User: The target is an mRNA interferase from Acidobacteriota.

Target sequence: MATLVGGPPPPPQPWRGEIWFVPFPSDPPGKFERPVVVISPDTRNQHPRADTVLVVPLSTTVRSSPTHITMKPGETGLDYVCDIQAESITTIRKETLRRPRTATRRLGEAQIREIARCVVKALGFLPDGL

Starting nanobody, numbered sequentially like the target: EVQLVESGGGLVQPGGSLRLSCAASGGTSGNYQMGWFRQAPGKEREFVAAIVWTSGTTAYADSVKGRFTISADNSKNTAYLQMNSLKPEDTAVYYCAKLQDFRPWDWGQGTLVTVSS

The predicted pose of the binder on its target:
């Protein structure tokens, strides 16, 4: 190992709407990595010199909120109920993204727009015209 | 260790009803989901229904929506699946499952439901 040469592997370059796993910053140490939806534009996500993305986390707690979107099993590629918590939008370093054990699922345009509306609500604005 | 005990399976005619029960014991308390999955011979296990314990939020597979109802009794740590208007394609081994956080599901041993024509 001491004789290894070269830099670290390149970070993942996700696509908008993909579900990835990360150690989420607000979670206690030792908690399972949590799924997140990548919501930043692909011009950032796919850029080789951009090292961060914007994400919203999923939660299995599933609590009613104007800024949450409840997802049925299968809709995220995960086999359980979860909420997308738009108010918890967060910057994550690409290097911390981990692929799901199953194939990476990608949310559609309509779902991404709904997440964006919920982010606007979380900022205290009406999401008219989004 | 978490233990899940299913009961209520059996043989029923098409159009009939059954109620499955799943009593959970052991493990840690807190927020979790209880669910039912099923596996017919030669097929992969498929989701049937789930309930989020603390909020009561439910979800159903499209194939059972309107016919099956999941519910919970917090005082008994028990989830129920009421299955109405049963069809031969509902024949399967039904597994109770418990999910905490994003960990893999804990599974029961399964109970056979047979809907014979």
């Amino acid at each position: 190992m001491a004789t290894l040469v070269g830099g670290p592997p390149p970070p993942p370059q996700p696509w908008r709407g993909e579900i990835w796993f990360v150690p989420f910053p607000s979670d206690p140490p030792g908690k399972f990595e949590r799924p997140v939806v990548v919501i930043s534009p692909d011009t950032r996500n796919q850029h080789p010199r951009a090292d961060t993305v914007l994400v919203v986390p999923l939660s299995t707690t599933v609590r009613s909120s104007p800024t949450h979107i409840t997802m049925k099993p299968g809709e995220t590629g995960l086999d359980y109920v979860c909420d997308i918590q738009a108010e918890s939008i967060t910057t994550i370093r690409k290097e911390t993204l981990r692929r799901p054990r199953t194939a990476t699922r990608r949310l559609g345009e309509a779902q991404i727009r709904e997440i964006a509306r919920c982010v606007v609500k979380a900022l205290g604005f009406l999401p008219d015209g989004l | 260790e978490v233990q899940l005990v299913e009961s209520g399976g059996g043989l029923v005619q098409p159009g009939g009803s059954l109620r499955l029960s799943c009593a959970a014991s052991g493990g840690t308390s807190g927020n979790y989901q209880m669910g039912w999955f099923r596996q017919a011979p030669g097929k992969e296990r498929e989701f049937v229904a789930a309930i989020v314990w603390t909020s009561g939020t439910t979800a159903y597979a499209d194939s059972v929506k309107g016919r099956f109802t999941i519910s919970a009794d917090n005082s008994k740590n028990t989830a129920y699946l009421q299955m109405n208007s049963l069809k031969p394609e509902d024949t399967a081994v039904y597994y109770c499952a418990k999910l905490q956080d994003f960990r893999p599901w804990d599974w029961g041993q399964g109970t056979l439901v047979t809907v014979s024509s």

All structures and outcomes here are computed rather than measured, with each effect judged by comparing predicted interfaces.

What does L99G+R103K do in the binder's CDR3?

Model: Predicted affinity is much higher, and this becomes the incumbent. L99 packed against target T60 and Y80, whereas glycine only grazes Y80. K103 gives up arginine's contact with target F32 but makes a backbone hydrogen bond to Y80, as does binder Q100. Binder Q33 now also touches Y80 and F102 reaches target C82, though W105 loses its hydrogen bond to target D79. Removing leucine may let the loop settle closer, but neither substitution can be credited alone.

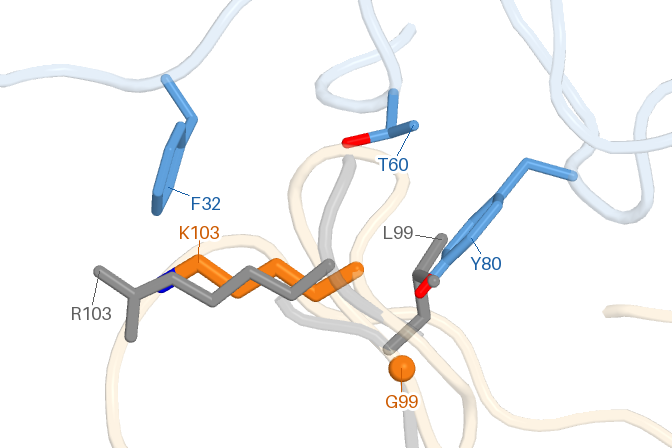
L99G+R103K near target F32, T60 and Y80, with old side chains gray, new ones orange and target residues blue. Dashes in these pictures mark polar contacts in a single prediction; the description keeps to bonds found in a majority of the models.

User: What about G99A+W105K, also in CDR3?

Model: The modelled interaction gets much weaker. K105 keeps tryptophan's contacts with target D79 and Y80 and adds a salt bridge to D79, while A99 packs on Y80. However, binder Q33 and Q100 lose their hydrogen bonds to target T60 and Y80, respectively. The added methyl may crowd the loop, or lysine may replace the broad ring poorly.

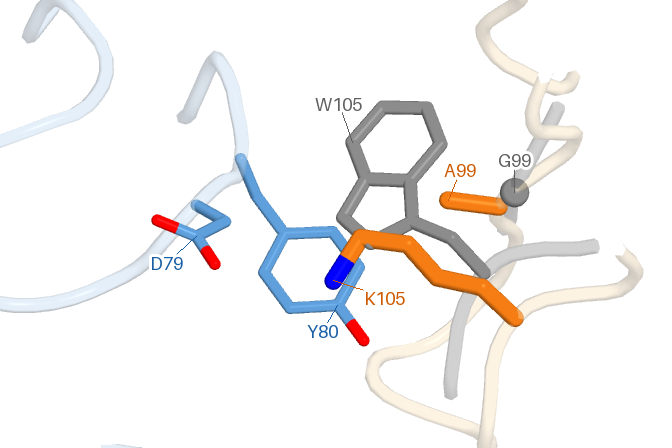
G99A+W105K beside target D79 and Y80.

User: How does N31D+Q100G fare?

Model: Computed binding goes down. In CDR1, D31 touches target T61 as asparagine did, and in CDR3, G100 keeps the backbone hydrogen bond to target Y80. The contacts don't explain the loss, though a new negative charge or a floppier loop could contribute.

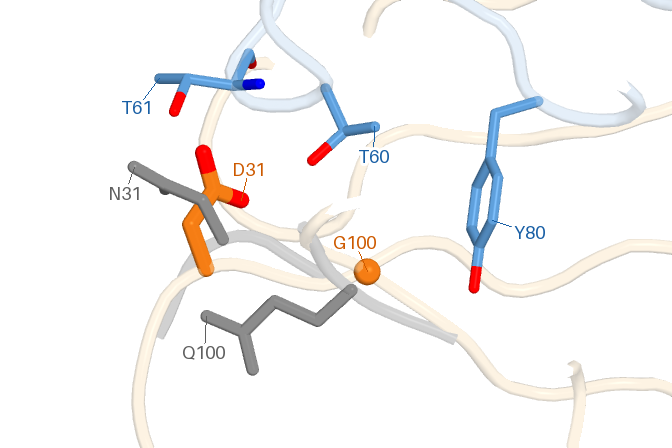
N31D+Q100G with target T60, T61 and Y80.

User: And N31Q+G99Y?

Model: The predicted effect is strongly negative, and the binder has no reliable placement. N31 lay against target T61, and G99 just brushed target Y80. A tyrosine ring may not fit there, although the longer glutamine could also be responsible.

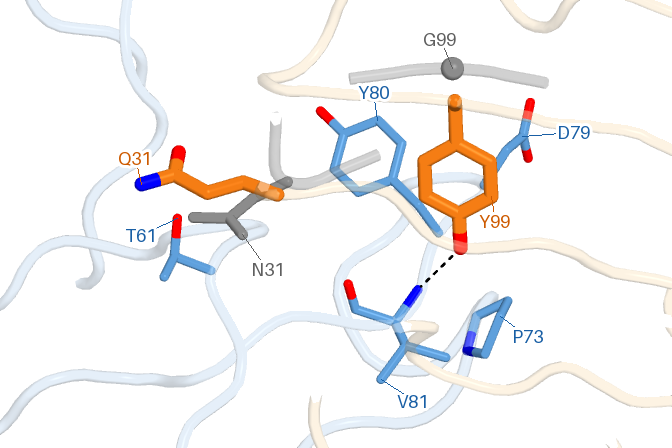
N31Q+G99Y amid target T61, P73, D79, Y80 and V81.

User: What happens with T57V+P104Y?

Model: The pair is predicted to impair binding greatly. In CDR2, V57 preserves threonine's contact with target V62. In CDR3, Y104 packs on target D79 and Y80, where proline hardly reached Y80, but binder F102 loses Y80. Binder K65 also moves away from the like-charged target K72, evidently without rescuing the design. Proline may have held CDR3 in a useful shape.

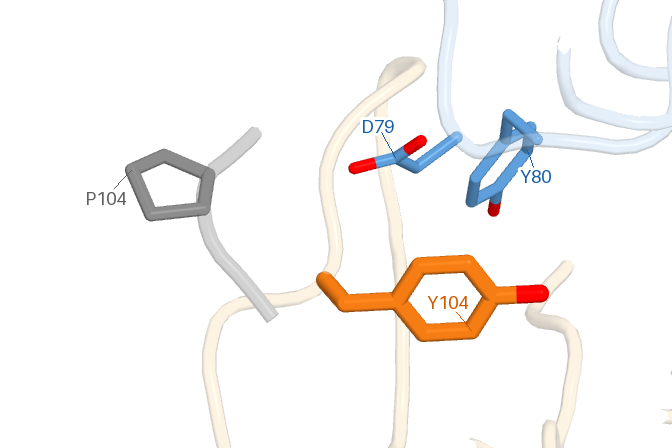
P104Y near target D79 and Y80, with the old binder overlaid on the new pose.

User: What does G99L+Q100R give?

Model: Predicted affinity is far lower. The model cannot place this variant with confidence, so the fate of G99's light touch and Q100's backbone hydrogen bond, both with target Y80, is unknown. Restoring leucine could crowd that spot, but this round cannot separate it from arginine.

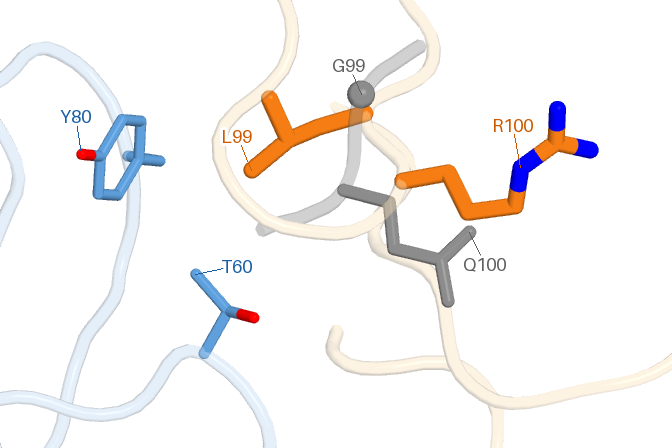
G99L+Q100R near target T60 and Y80.

User: How about F102N alone?

Model: Computed binding drops sharply, leaving no trustworthy pose. This CDR3 phenylalanine sat against target P35, L58, S59, T60, Y80 and C82, a largely nonpolar patch of strands and loops. Small, polar asparagine probably cannot cover that surface.

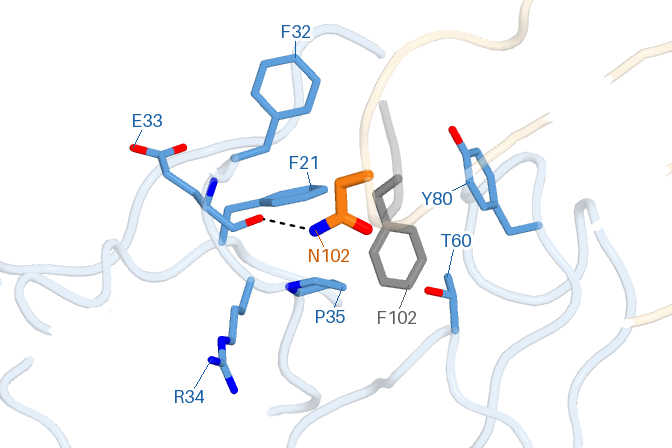
F102N among target F21, F32, E33, R34, P35, T60 and Y80.

User: What is the effect of V52F in CDR2?

Model: It makes the modelled interaction much weaker. Valine packed on target V62. Phenylalanine reaches both V62 and V81, and binder framework residue F47 gains V81 too, but binder Q33 loses its packing on V81 and T57 loses V62. The ring appears to displace its neighbours, suggesting that this spot suits a compact side chain.

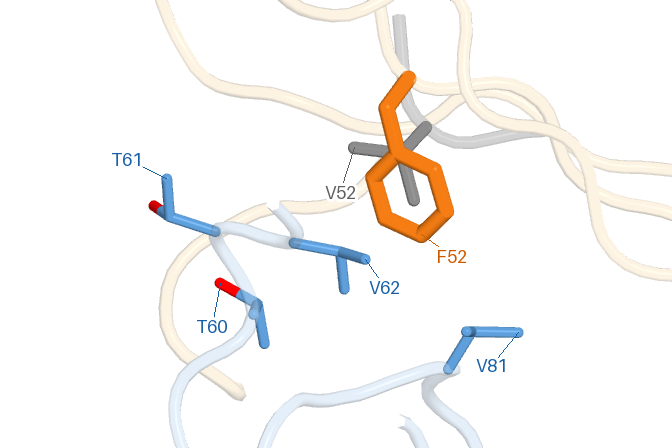
V52F beside target T60, T61, V62 and V81.

User: And Q100R by itself?

Model: Predicted affinity is higher, so R100 joins the incumbent. Arginine makes the same backbone hydrogen bond to target Y80 as glutamine, and no new contact explains the gain. The result does point to leucine as the likely problem in G99L+Q100R.

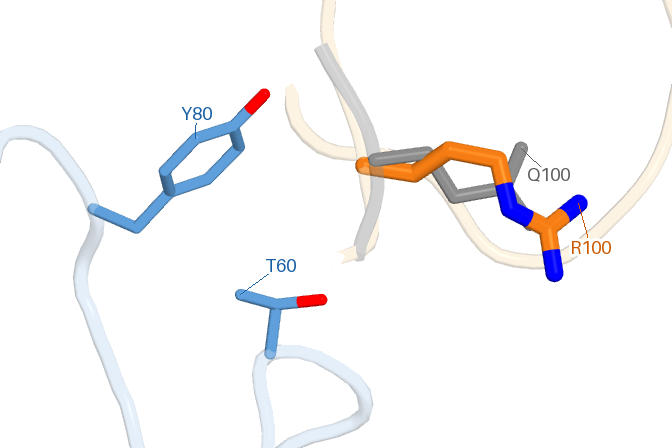
Q100R with target T60 and Y80.

User: What comes of A50D+F102I?

Model: The predicted effect is heavily negative, with no dependable pose. A50 in CDR2 lightly touched target V81, an unpromising neighbour for a charged aspartate. Isoleucine is nonpolar but lacks the flat ring that F102 laid against target P35, L58, L78 and Y80. Either change could account for the loss.

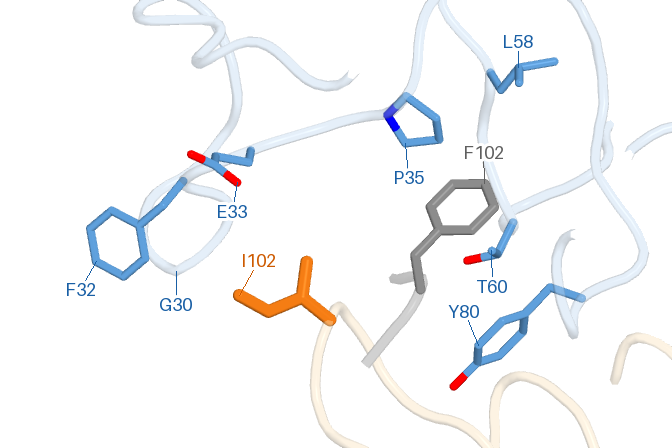
F102I overlaid on the earlier design's pose, near target G30, F32, E33, P35, L58, T60 and Y80.

User: What about A50I+F102W?

Model: This is predicted to improve binding, and both substitutions enter the incumbent. I50 packs on target V81, which alanine scarcely reached. W102 keeps most of phenylalanine's patch, apart from target S59, and adds a hydrogen bond to the target L58 backbone, something an indole NH can do and a phenyl ring cannot.

Binder V52 gains target V81, F37 gains target D79, and W105 recovers its hydrogen bond to D79. In exchange, binder N31 and A59 stop packing on target T61 and V81, respectively, and S55 loses its hydrogen bond to target V62. Fuller nonpolar packing and the new bonds plausibly outweigh these losses, though each substitution's share is unknown.

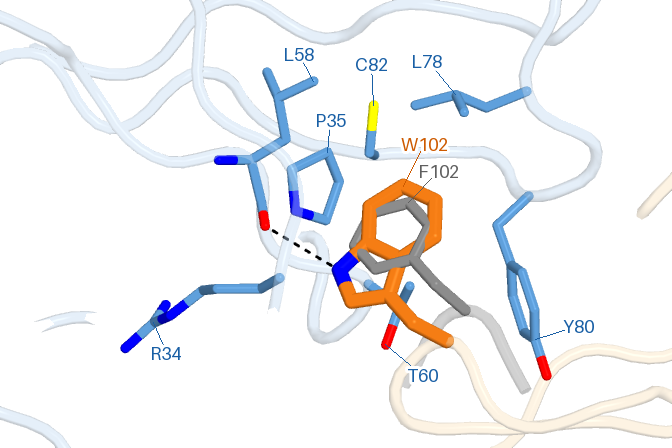
F102W among target R34, P35, L58, T60, L78, Y80 and C82.

User: How does A59S+K103Q do?

Model: Computed binding goes far down, and the placement becomes uncertain. Binder A59 in CDR2 only skimmed target K72 and V81, while K103 lay against target F32 and made a backbone hydrogen bond to Y80. Glutamine could in principle keep that bond, so lysine's length or charge may matter, or serine's hydroxyl may sit poorly near V81.

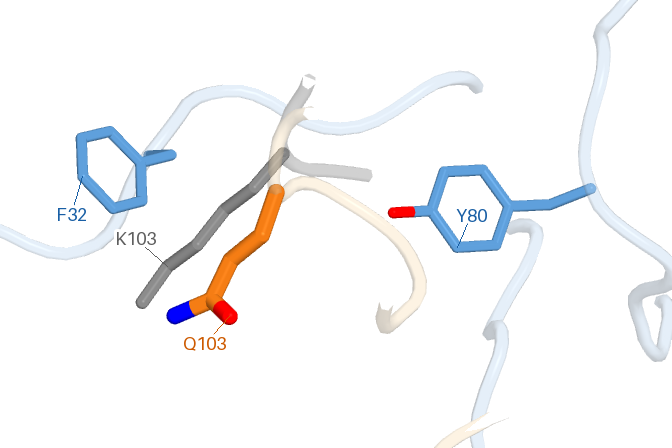
K103Q overlaid on the earlier design's pose, near target F32 and Y80.

User: And W102F+W105D?

Model: Predicted affinity is much lower, without a credible pose. Phenylalanine cannot make W102's hydrogen bond to target L58, but it served in earlier incumbents, so suspicion falls more on D105. W105 packed on target D79 and Y80 and hydrogen bonded to D79. Aspartate removes that ring and would bring like charges together.

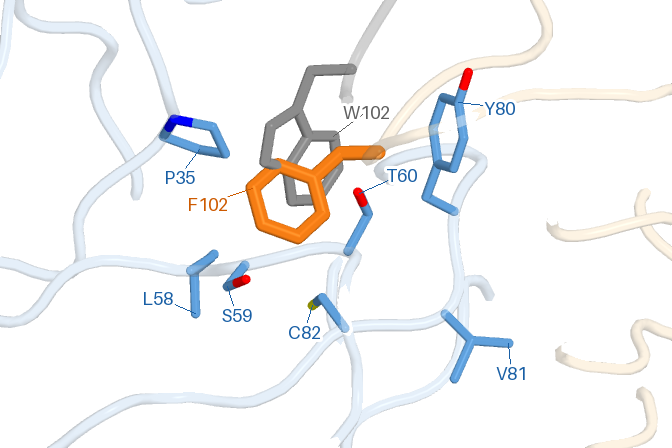
W102F overlaid on the earlier design's pose, with target P35, L58, S59, T60, Y80, V81 and C82.

User: What does G99L+W102Y do?

Model: The modelled interaction weakens greatly. L99 packs on target Y80, which glycine only grazed. Y102 keeps the hydrogen bond to target L58 and touches R34 and S59, but loses tryptophan's packing on L58, L78, Y80 and C82. Binder N31 and S55 regain their contacts, while Q33, F37 and Y60 lose contacts with target Y80, D79 and K72, respectively. The binder seems to shift away from that part of the target.

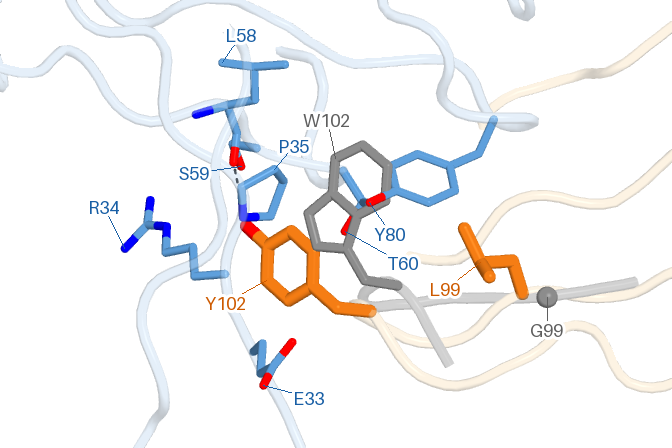
G99L+W102Y near target E33, R34, P35, L58, S59, T60 and Y80.

User: And W102Y alone?

Model: It too is predicted to impair binding severely, even with G99 in place. Tyrosine still hydrogen bonds to target L58, but its packing shrinks to P35 and T60. Binder N31 regains target T61, while K103 loses target F32 and W105 loses a hydrogen bond to D79. Since both phenylalanine and tryptophan reach target L78, Y80 and C82, tyrosine's hydroxyl may be what keeps its ring from settling there.

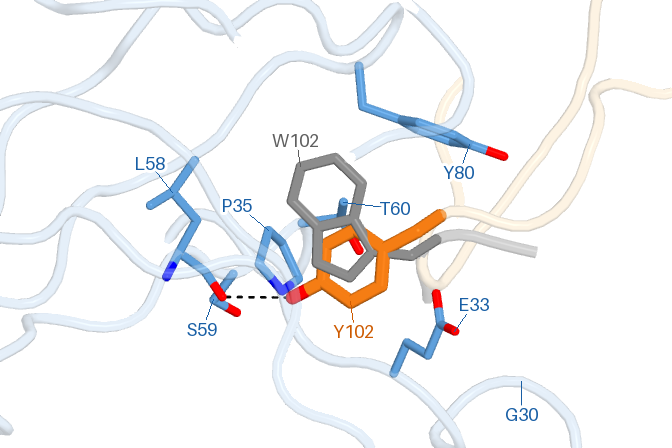
W102Y with target G30, E33, P35, L58, S59, T60 and Y80.

User: Which design is best overall?

Model: The incumbent carrying A50I+L99G+Q100R+F102W+R103K, which has a confidently modelled interface and much higher predicted affinity than the start.

Final sequence: EVQLVESGGGLVQPGGSLRLSCAASGGTSGNYQMGWFRQAPGKEREFVAIIVWTSGTTAYADSVKGRFTISADNSKNTAYLQMNSLKPEDTAVYYCAKGRDWKPWDWGQGTLVTVSS

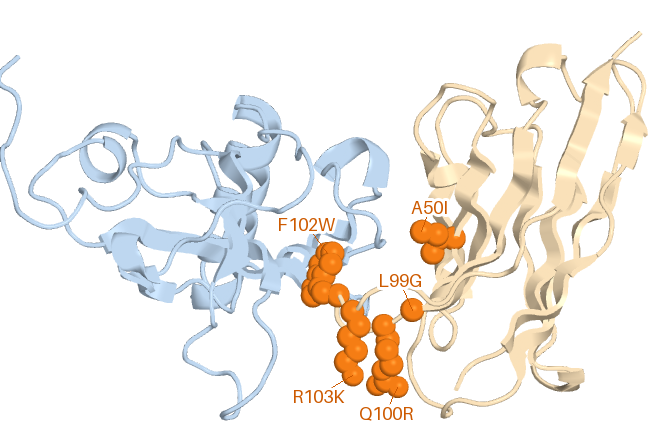
The whole final complex, with the target pale blue, the binder pale orange and side chains that differ from the start as orange spheres.

User: What does this target want from a binder?

Model: The predictions favor a large, mostly nonpolar ring at binder position 102, covering target P35, L58, T60, L78, Y80 and C82. The best design has tryptophan there, which also bonds to the L58 backbone. Around target Y80, they favor a CDR3 with glycine at 99, proline at 104, and R100 and K103 making backbone hydrogen bonds, with W105 against target D79 and Y80.

Target V62 and V81 suit modest aliphatic side chains, namely binder I50 and V52. Binder N31, Q33 and D101 add hydrogen bonds along the target's T60 and T61 loop, and framework D62 forms a salt bridge with target K72.

The predictions argue most directly against asparagine or tyrosine at binder position 102 and phenylalanine at 52. Larger residues at 99, charges at 50 or 105, and replacing K103 or P104 also look unfavorable, though that evidence comes from paired substitutions. An added contact or salt bridge is not expected to pay if it disturbs the fit around target Y80 and V81.